# Reshaping a nanobody against a VOC domain-containing protein

The surface this nanobody covers is largely helical, with leucines set among glutamates and a border of strands and loops. It belongs to a VOC domain-containing protein from Bacillales.

Target sequence: MNEQTAEANPMRSESARRKEGFGLTFQVRLVSDLAKSQEYYRDILGCKVDEWGHAERGGMIVILQQAASPEDVRPNAPSQKRPDYPTEWEGPDYGWDTFIHVNWNELELLVEEVRLNGGNIAIEPFLGTHGNWEFKNAYIKDPDGYTLVLGAMRESLR

Starting nanobody: QVQLQESGGGLVQAGGSLRLSCAASGSISSITIRGWYRQAPGKEREFVAAINRKDKISYADSVKGRFTISRDNAKNTVYLQMNSLKPEDTAVYYCAVLQKRENAYAYWGQGTQVTVSS

Co-folded model of the target and the binder:
């Protein structure tokens, strides 16, 4: 049977095609205990989490994968500021595992949501500046100690 | 859309008490947390207290033991009982809520002034 009406299929919308560039980027995260991490991302972080370990909330998408052994789980790799890069960044000089942009006015409520769900707030919201921009960041740890940074920014009035 | 209306602010002498109310209306299903924030002139908005759907409660250290957050689900209202008020508590107090959804949204009231005179 020939199907010449494939263009009528709503799943074939032209606006859904992404042939002109990169599509969405997903983070892949090795975890020591997949079931525990799925539970944390679902119940603490408020994500939609499927049986395959795909955790999603708004624009954040993380694929949780069971590490072959505990030694393969390596959160918080150290980093250094570039000595020749001009910046007024006042945040910590250690590795972030995930940076999640959030709106300026919702950062504190998101932090309290996580806290009251039983989550680990490693660094309370703090302010910083970079050029004409203001930042507000908070750090959350997941079960393996990966750092999830909730960050907001806005232009300074000046 | 969620609309929030604060009430109960005013002028009070140090050591006094006030009770703030925040009524929520509109699309209020899926509100996961409700809170109070305050902002004194020239300062950043700061967290005061929050309560989630399971009645778990968090307080800022500066108000712990003096302020009590509570809610009345039938009236879609959250309260902040403020006792032993100090001049440092003078601020505009804002009610805020978070709603579960595709793009996380905080909804804020217009604020109510609390002034504590010494």
């Amino acid at each position: 049977m020939n199907e010449q009406t494939a263009e009528a299929n709503p799943m074939r919308s032209e606006s859904a095609r992404r042939k002109e560039g990169f599509g969405l980027t997903f983070q892949v995260r090795l975890v020591s205990d997949l079931a525990k991490s799925q539970e944390y991302y679902r119940d603490i972080l408020g994500c939609k989490v499927d049986e395959w370990g795909h955790a999603e909330r708004g624009g954040m998408i993380v694929i949780l994968q069971q590490a072959a052994s505990p030694e393969d789980v390596r959160p918080n790799a150290p980093s250094q500021k570039r000595p020749d890069y001009p910046t007024e960044w006042e945040g910590p000089d250690y590795g972030w595992d995930t940076f999640i942009h959030v709106n300026w006015n919702e950062l504190e409520l998101l932090v309290e949501e996580v806290r009251l769900n039983g989550g680990n707030i490693a660094i309370e919201p703090f302010l910083g500046t970079h050029g004409n921009w203001e930042f507000k960041n908070a750090y959350i740890k997941d079960p393996d100690g990966y750092t999830l940074v909730l960050g907001a920014m806005r232009e300074s009035l000046r | 859309q969620v609309q929030l209306q604060e009430s109960g602010g005013g002028l009070v002498q140090a050591g006094g008490s006030l009770r703030l109310s925040c009524a929520a209306s509109g699309s209020i299903s899926s509100i996961t947390i409700r809170g109070w924030y305050r902002q004194a002139p020239g300062k950043e908005r700061e967290f005061v207290a929050a309560i989630n759907r399971k009645d778990k409660i968090s307080y800022a250290d500066s108000v712990k033991g003096r302020f009590t957050i509570s809610r009345d689900n039938a009236k879609n209202t959250v309260y902040l009982q403020m006792n032993s008020l100090k001049p440092e508590d003078t601020a505009v107090y804002y009610c805020a809520v978070l709603q579960k959804r595709e793009n996380a949204y905080a909804y804020w009231g217009q604020g109510t002034q609390v002034t504590v005179s010494s």

Nothing here is measured: structures and outcomes alike are computed predictions. Numbering runs sequentially along each chain rather than by an antibody scheme. The binder's variable loops are CDR1, CDR2 and CDR3, and its scaffold is the framework. Each design is built on and compared with the running best, initially the starting nanobody.

## Alanine 104 to valine, alanine 106 to valine

Problem: In CDR3, Ala104 grazes target Arg57, Glu106 and Leu110, while Ala106 rests against target Glu106. Is there any binding benefit from two valines?

Solution: No predicted benefit, no harm, so the alanines stay. Val104 meets target Arg57 and Val106 keeps alanine's contact, but binder Thr32 loses its hydrogen bond to target Glu113, perhaps offsetting the gain.

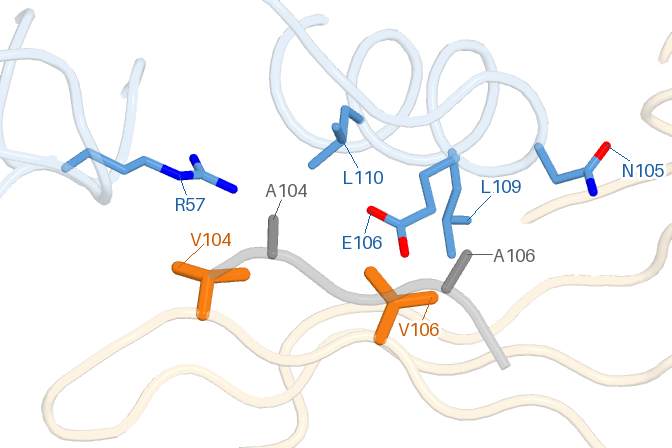
Alanines 104 and 106 to valine, with old side chains gray, new ones orange, and target residues including Arg57 and Glu106 blue. Dashes in these pictures mark polar contacts in a single prediction; only those that persist from model to model count as bonds in the text.

## Isoleucine 33 to tyrosine

Problem: Ile33 in CDR1 lies against target Glu112 and Glu113. Evaluate tyrosine here: better binder, worse binder, or equivalent?

Solution: A far worse binder is predicted, with no reliable placement on the target. The ring may be too bulky this close to the helix.

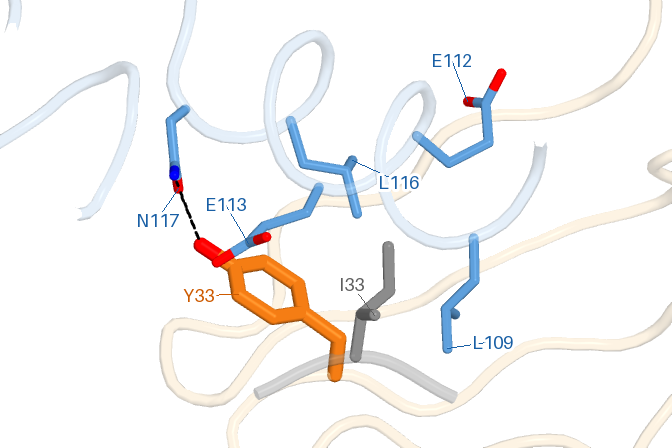
Isoleucine 33 to tyrosine, near target Glu112 and Glu113.

## Isoleucine 57 to threonine

Problem: Ile57 in CDR2 only brushes target Leu116. If we introduce threonine, should we expect the binder to improve?

Solution: Yes, improvement is expected, and this becomes the running best. The smaller, more polar Thr57 touches that leucine just as lightly, so contacts do not explain the gain.

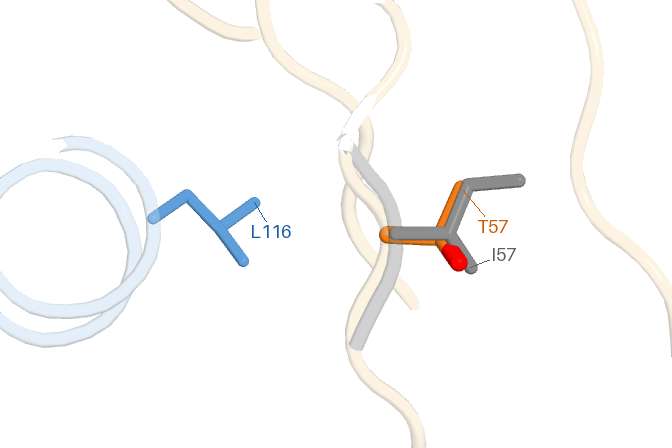
Isoleucine 57 to threonine, beside target Leu116.

## Threonine 32 to serine, lysine 100 to leucine

Problem: Thr32 in CDR1 hydrogen-bonds to target Glu113, and Lys100 in CDR3 skims target Gly46. If we make both changes, do we lose affinity?

Solution: No, we gain predicted affinity, and both carry forward. Ser32 keeps the bond, Leu100 grazes target Gly46, Arg57 and Glu113, and framework Tyr37 gains a hydrogen bond to target Asn105's backbone. Either change could be responsible.

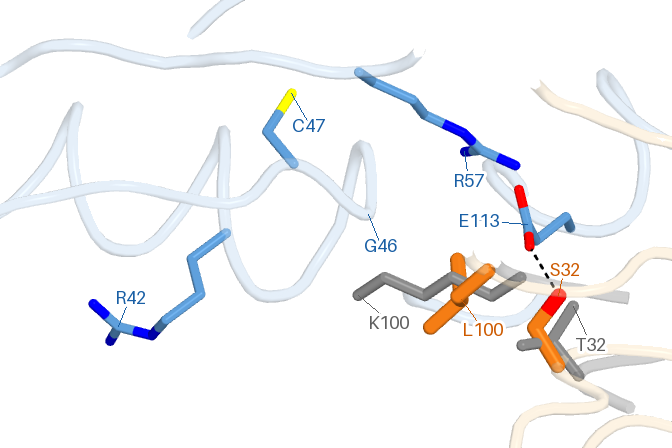
Threonine 32 to serine and lysine 100 to leucine, with target Gly46, Arg57 and Glu113.

## Isoleucine 33 to lysine, lysine 56 to tryptophan, serine 58 to aspartate

Problem: Binder Ile33 contacts target Leu109, Glu112 and Glu113. In CDR2, Lys56 leans on target Leu116 and Ser58 hydrogen-bonds to target Glu112. What happens to binding with these changes?

Solution: Predicted binding gets much weaker, and no dependable pose emerges. Aspartate may repel target Glu112, though the three effects cannot be separated.

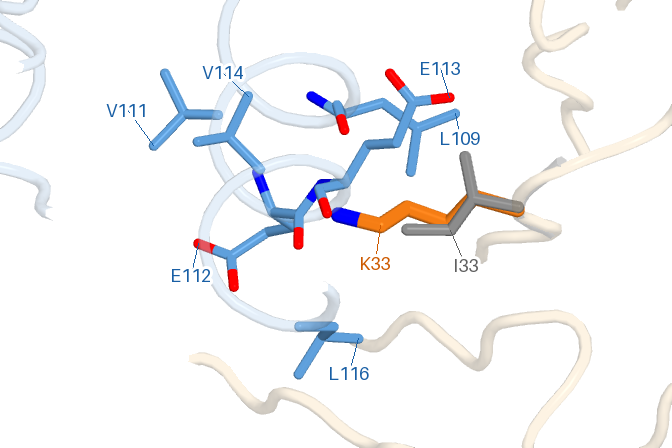
Isoleucine 33 to lysine, laid onto the earlier pose near target Leu109, Glu112 and Glu113.

## Serine 30 to glycine, isoleucine 33 to valine

Problem: In CDR1, Ser30 has no lasting target contact, while Ile33 meets target Leu109, Glu112 and Glu113. These changes would impair recognition: true?

Solution: True, predicted recognition suffers. Val33 retains only target Glu113, and binder Tyr37, Phe47 and Lys56 each lose a contact. Valine's shorter reach or glycine's flexibility might loosen the fit.

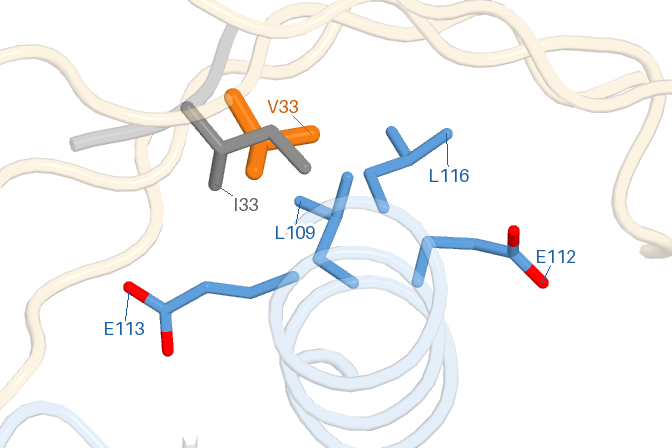
Isoleucine 33 to valine, with target Leu109, Glu112 and Glu113.

## Isoleucine 33 to valine, arginine 34 to serine, leucine 98 to valine

Problem: Binder Ile33 still meets target Leu109, Glu112 and Glu113, and neighbouring Arg34 grazes that leucine. Leu98 in CDR3 contacts target Leu109, Leu110 and Glu113. Is there any benefit from shrinking all three?

Solution: Yes, a predicted benefit, making this the running best. Both valines touch target Leu109, with Val33 also on target Glu113 and Val98 on target Leu110. Framework Tyr37 and Arg45 settle against target Asn105, and Tyr37 hydrogen-bonds to target Glu108. Smaller side chains may together seat the framework closer; Val33's effect apparently cannot be judged apart from its company.

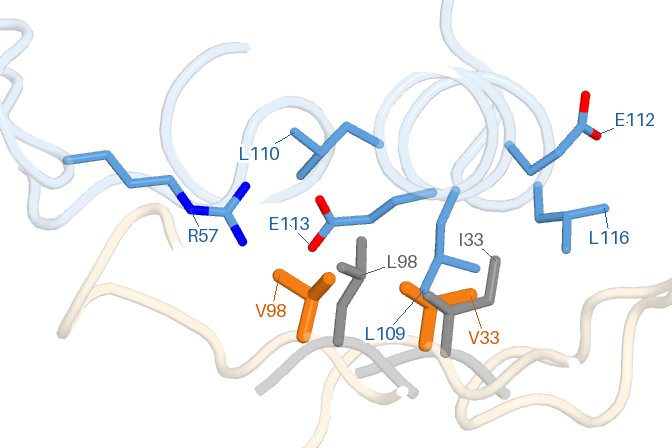
Isoleucine 33 to valine and leucine 98 to valine, with target Leu109, Leu110 and Glu113.

## Serine 32 to asparagine, serine 34 to aspartate

Problem: Binder Ser32 hydrogen-bonds to target Glu113, and Ser34 brushes target Leu109. Do these changes give a better, worse or equivalent binder?

Solution: A much worse one, by prediction. Asn32 keeps the bond and Asp34 the light touch, but the newly gained framework contacts vanish. Added negative charge may suit this acidic helix poorly.

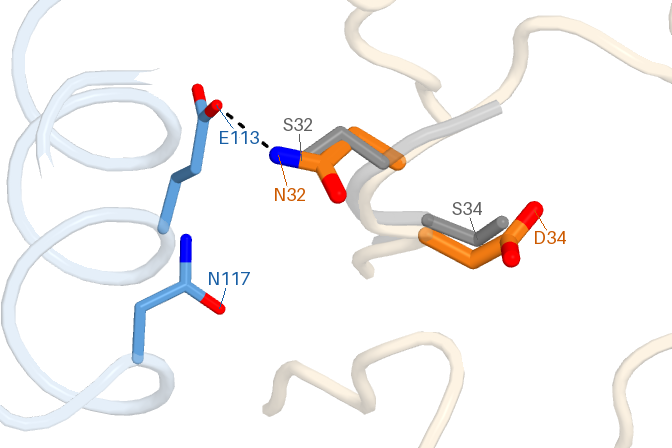
Serine 32 to asparagine and serine 34 to aspartate, with target Glu113 and Asn117.

## Serine 34 to proline, serine 58 to threonine, arginine 101 to aspartate

Problem: Binder Ser34 grazes target Leu109, and Ser58 bonds to target Glu112. Arg101 in CDR3 hydrogen-bonds to the target backbone at Arg42 and Gly46 and rests on target Lys48. Should we expect these changes to help?

Solution: No, expect a steep decline, with the binder's position uncertain. Proline could distort the backbone, but either companion might also contribute.

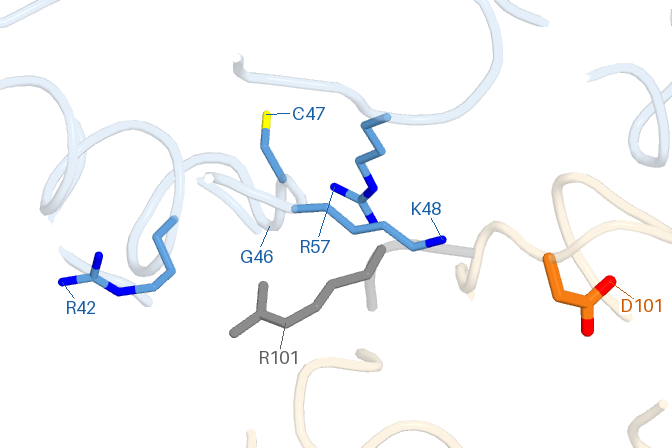
Arginine 101 to aspartate, laid onto the earlier pose near target Arg42, Gly46 and Lys48.

## Serine 58 to asparagine

Problem: Binder Ser58 hydrogen-bonds to target Glu112. If we substitute asparagine, do we lose affinity?

Solution: No, predicted affinity is about the same, and the running best stands. Asn58 bonds to and lies against the same glutamate, so an amide seems able to replace the hydroxyl.

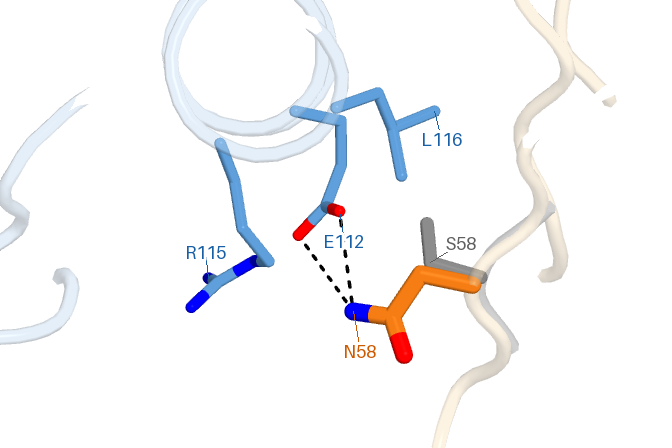
Serine 58 to asparagine, beside target Glu112.

## Serine 32 to lysine, glycine 35 to phenylalanine, asparagine 52 to glutamine

Problem: In CDR1, Ser32 bonds to target Glu113 and Gly35 skims target Leu109. Asn52 in CDR2 hydrogen-bonds to target Asn117 and the backbone of target Leu116. What happens to binding if all three change?

Solution: It weakens sharply in the prediction, leaving no trustworthy arrangement. Each residue grows, so crowding is plausible, but no single change is isolated.

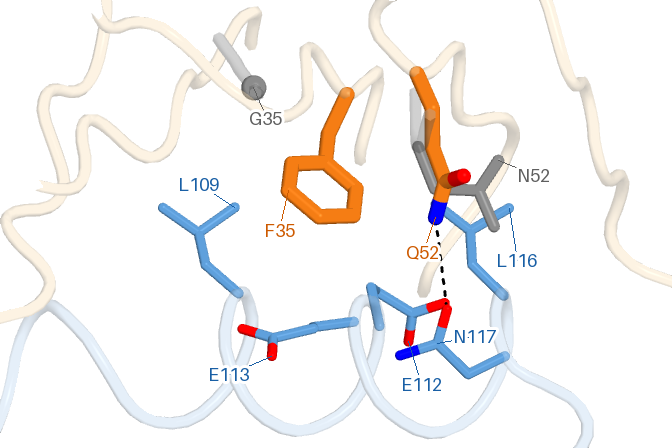
Glycine 35 to phenylalanine and asparagine 52 to glutamine, with target Leu109, Leu116 and Asn117.

## Arginine 101 to glycine, alanine 106 to threonine

Problem: Binder Arg101 engages target Arg42, Gly46 and Lys48, while Ala106 touches target Glu106 and bonds to it through its own backbone. These changes would impair recognition: true?

Solution: Not true; predicted recognition stays steady, though neither is adopted. Gly101 loses arginine's contacts, but Thr106 hydrogen-bonds to target Glu106 and binder Leu100 settles onto target Gly46 and Arg57, possibly compensating.

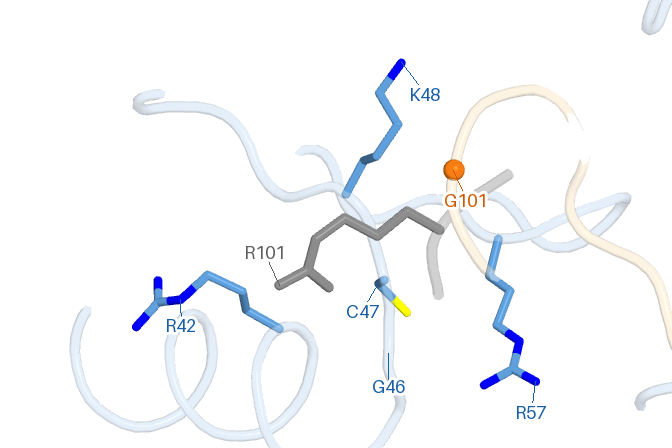
Arginine 101 to glycine, with target Arg42, Gly46 and Lys48.

## Serine 32 to arginine, alanine 106 to tyrosine

Problem: Binder Ser32 bonds to target Glu113, and Ala106 to target Glu106. Is there any benefit from these larger side chains?

Solution: No predicted benefit, no harm, and the running best remains. Arg32 forms a salt bridge with target Glu113 and bonds to the target backbone at Asp43 and Ile44, while Tyr106 covers target Glu106, Leu109 and Leu110. Lost contacts from binder Tyr37, and Arg32's closeness to positively charged target Arg57, may cancel these gains.

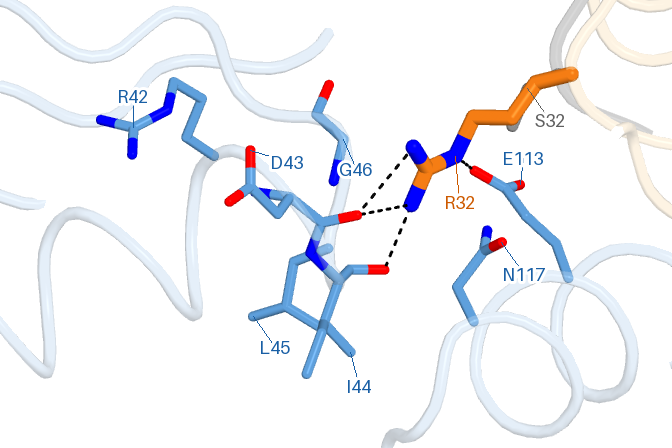
Serine 32 to arginine, with target Asp43, Ile44 and Glu113.

## Alanine 96 to tyrosine, arginine 101 to tryptophan, tyrosine 105 to histidine

Problem: In CDR3, Ala96 brushes target Leu109, Arg101 engages target Arg42, Gly46 and Lys48, and Tyr105 rests on target Asn103. Evaluate the changes: better, worse or equivalent?

Solution: A far worse binder is predicted, without a credible pose. Tyrosine may not fit in alanine's space, although the other changes could also matter.

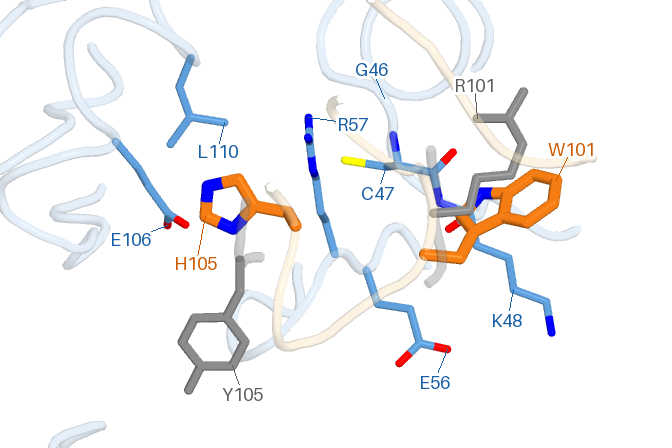
Arginine 101 to tryptophan and tyrosine 105 to histidine, with target Gly46, Lys48 and Glu106.

## Serine 32 to lysine

Problem: Binder Ser32 touches and hydrogen-bonds to negatively charged target Glu113. Should we expect lysine alone to improve the binder?

Solution: No, expect a large decline. Lys32 makes a salt bridge with that glutamate and bonds to target Gly46's backbone, but approaches target Arg57. Binder Gln99 loses its bond to that arginine, and framework packing on target Asn105 thins. Repulsion alone is an incomplete explanation, since arginine here is tolerated alongside Tyr106.

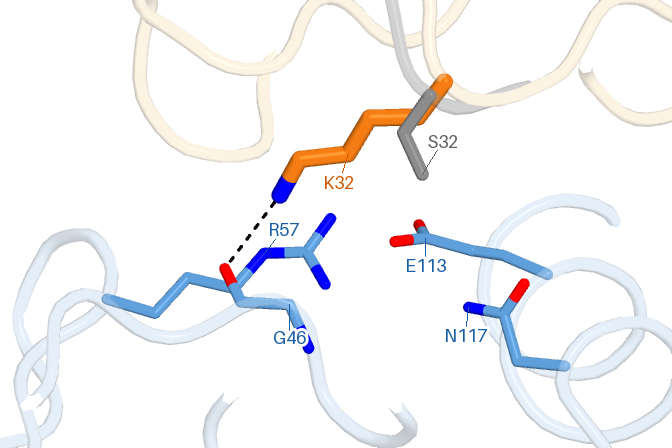
Serine 32 to lysine, with target Gly46, Arg57 and Glu113.

## Serine 58 to tryptophan

Problem: Binder Ser58 offers a hydrogen bond to target Glu112. If we put tryptophan there, do we lose affinity?

Solution: Yes, predicted affinity falls heavily, and the binder cannot be placed with confidence. Since serine and asparagine both fit, the site probably prefers something compact and polar.

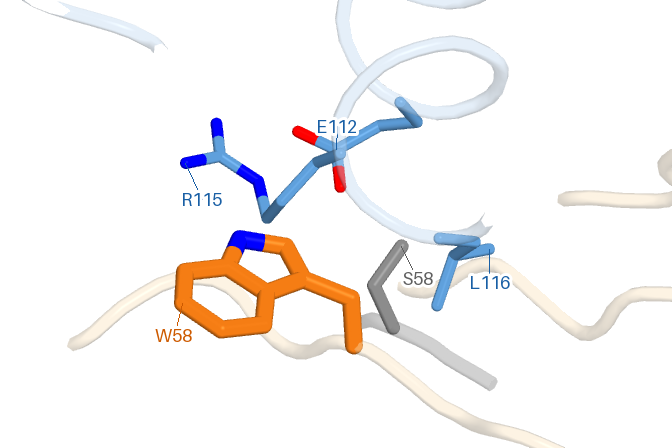
Serine 58 to tryptophan, with target Glu112, Arg115 and Leu116.

## Serine 32 to histidine, alanine 106 to glycine

Problem: Binder Ser32 and Ala106 touch and bond to target Glu113 and Glu106, respectively. What happens to binding with histidine and glycine?

Solution: Modelled binding gets far weaker. Both hydrogen bonds survive, but Gly106 loses alanine's packing, and binder Tyr37 loses its bonds to target Asn105 and Glu108. Either change might shift the framework.

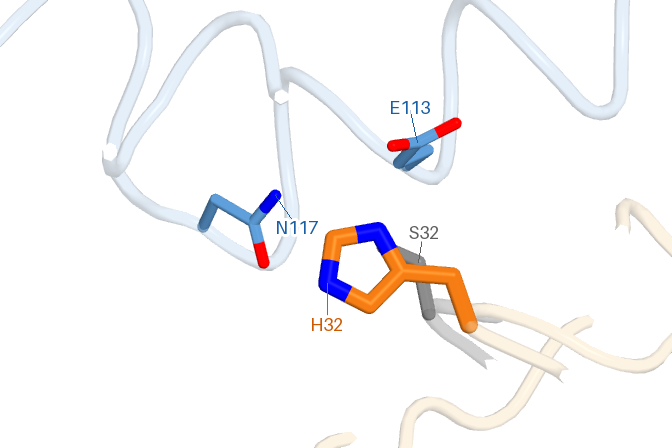
Serine 32 to histidine, with target Glu113 and Asn117.

## Glycine 35 to serine, threonine 57 to histidine, arginine 101 to alanine

Problem: Binder Gly35 and Thr57 graze target Leu109 and Leu116, respectively, while Arg101 engages target Arg42, Gly46 and Lys48. These changes would impair recognition: true?

Solution: True, predicted recognition is badly impaired. Ser35 and His57 still touch only lightly, and Ala101 has no stable contact. Binder Val33 and Tyr37 lose contacts as Ala96 and Trp108 gain others, suggesting a shifted fit. Losing arginine may not be the cause, given the tolerated Gly101 design.

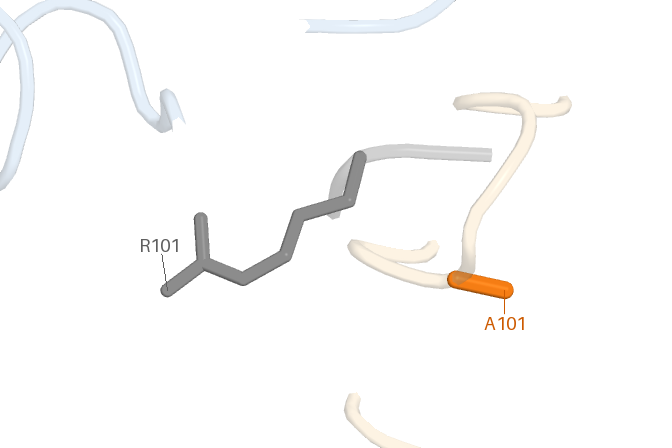
Arginine 101 to alanine, with the old binder laid onto the new pose and no target residue near enough to draw.

## What this target wants

The overall best combines threonine 32 to serine, isoleucine 33 to valine, arginine 34 to serine, isoleucine 57 to threonine, leucine 98 to valine and lysine 100 to leucine. It is predicted to bind far better than the starting nanobody, with a confidently modelled interface.

Final sequence: QVQLQESGGGLVQAGGSLRLSCAASGSISSISVSGWYRQAPGKEREFVAAINRKDKTSYADSVKGRFTISRDNAKNTVYLQMNSLKPEDTAVYYCAVVQLRENAYAYWGQGTQVTVSS

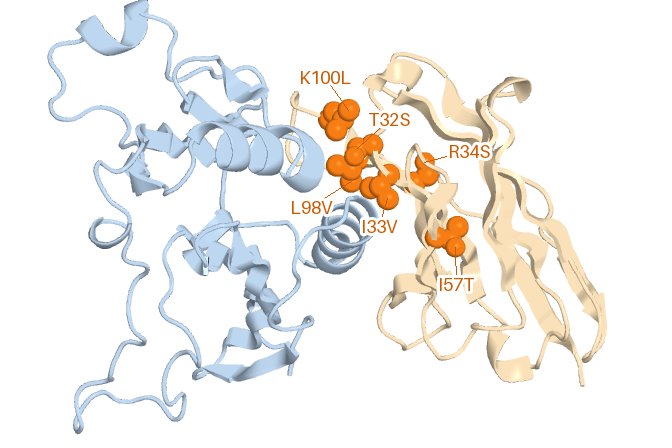
The whole final complex, with the target pale blue, the binder pale orange, and side chains that differ from the start as orange spheres.

The predictions favor modest hydrophobic side chains over the target's leucines: Val33 and Val98, accompanied by Ser34, cover target Leu109 and Leu110. The framework shares the interface, with aromatic Tyr37, Phe47 and Trp108 along the helix and Glu44 pairing with target Arg154.

Around this core, they favor compact hydrogen-bonding residues: Ser32 for target Glu113, serine or asparagine at 58 for target Glu112, and Asn52 for target Leu116 and Asn117. Threonine is preferred to isoleucine at binder position 57, for reasons the contacts leave open. Binder position 106 accepts valine, threonine or tyrosine in the combinations tried.

The predictions argue against tyrosine at binder position 33, tryptophan at 58 and lysine at 32. Less certainly, because the evidence comes from combined changes, they discourage aspartate facing the acidic helix, proline at 34, and added bulk at 35 or 96.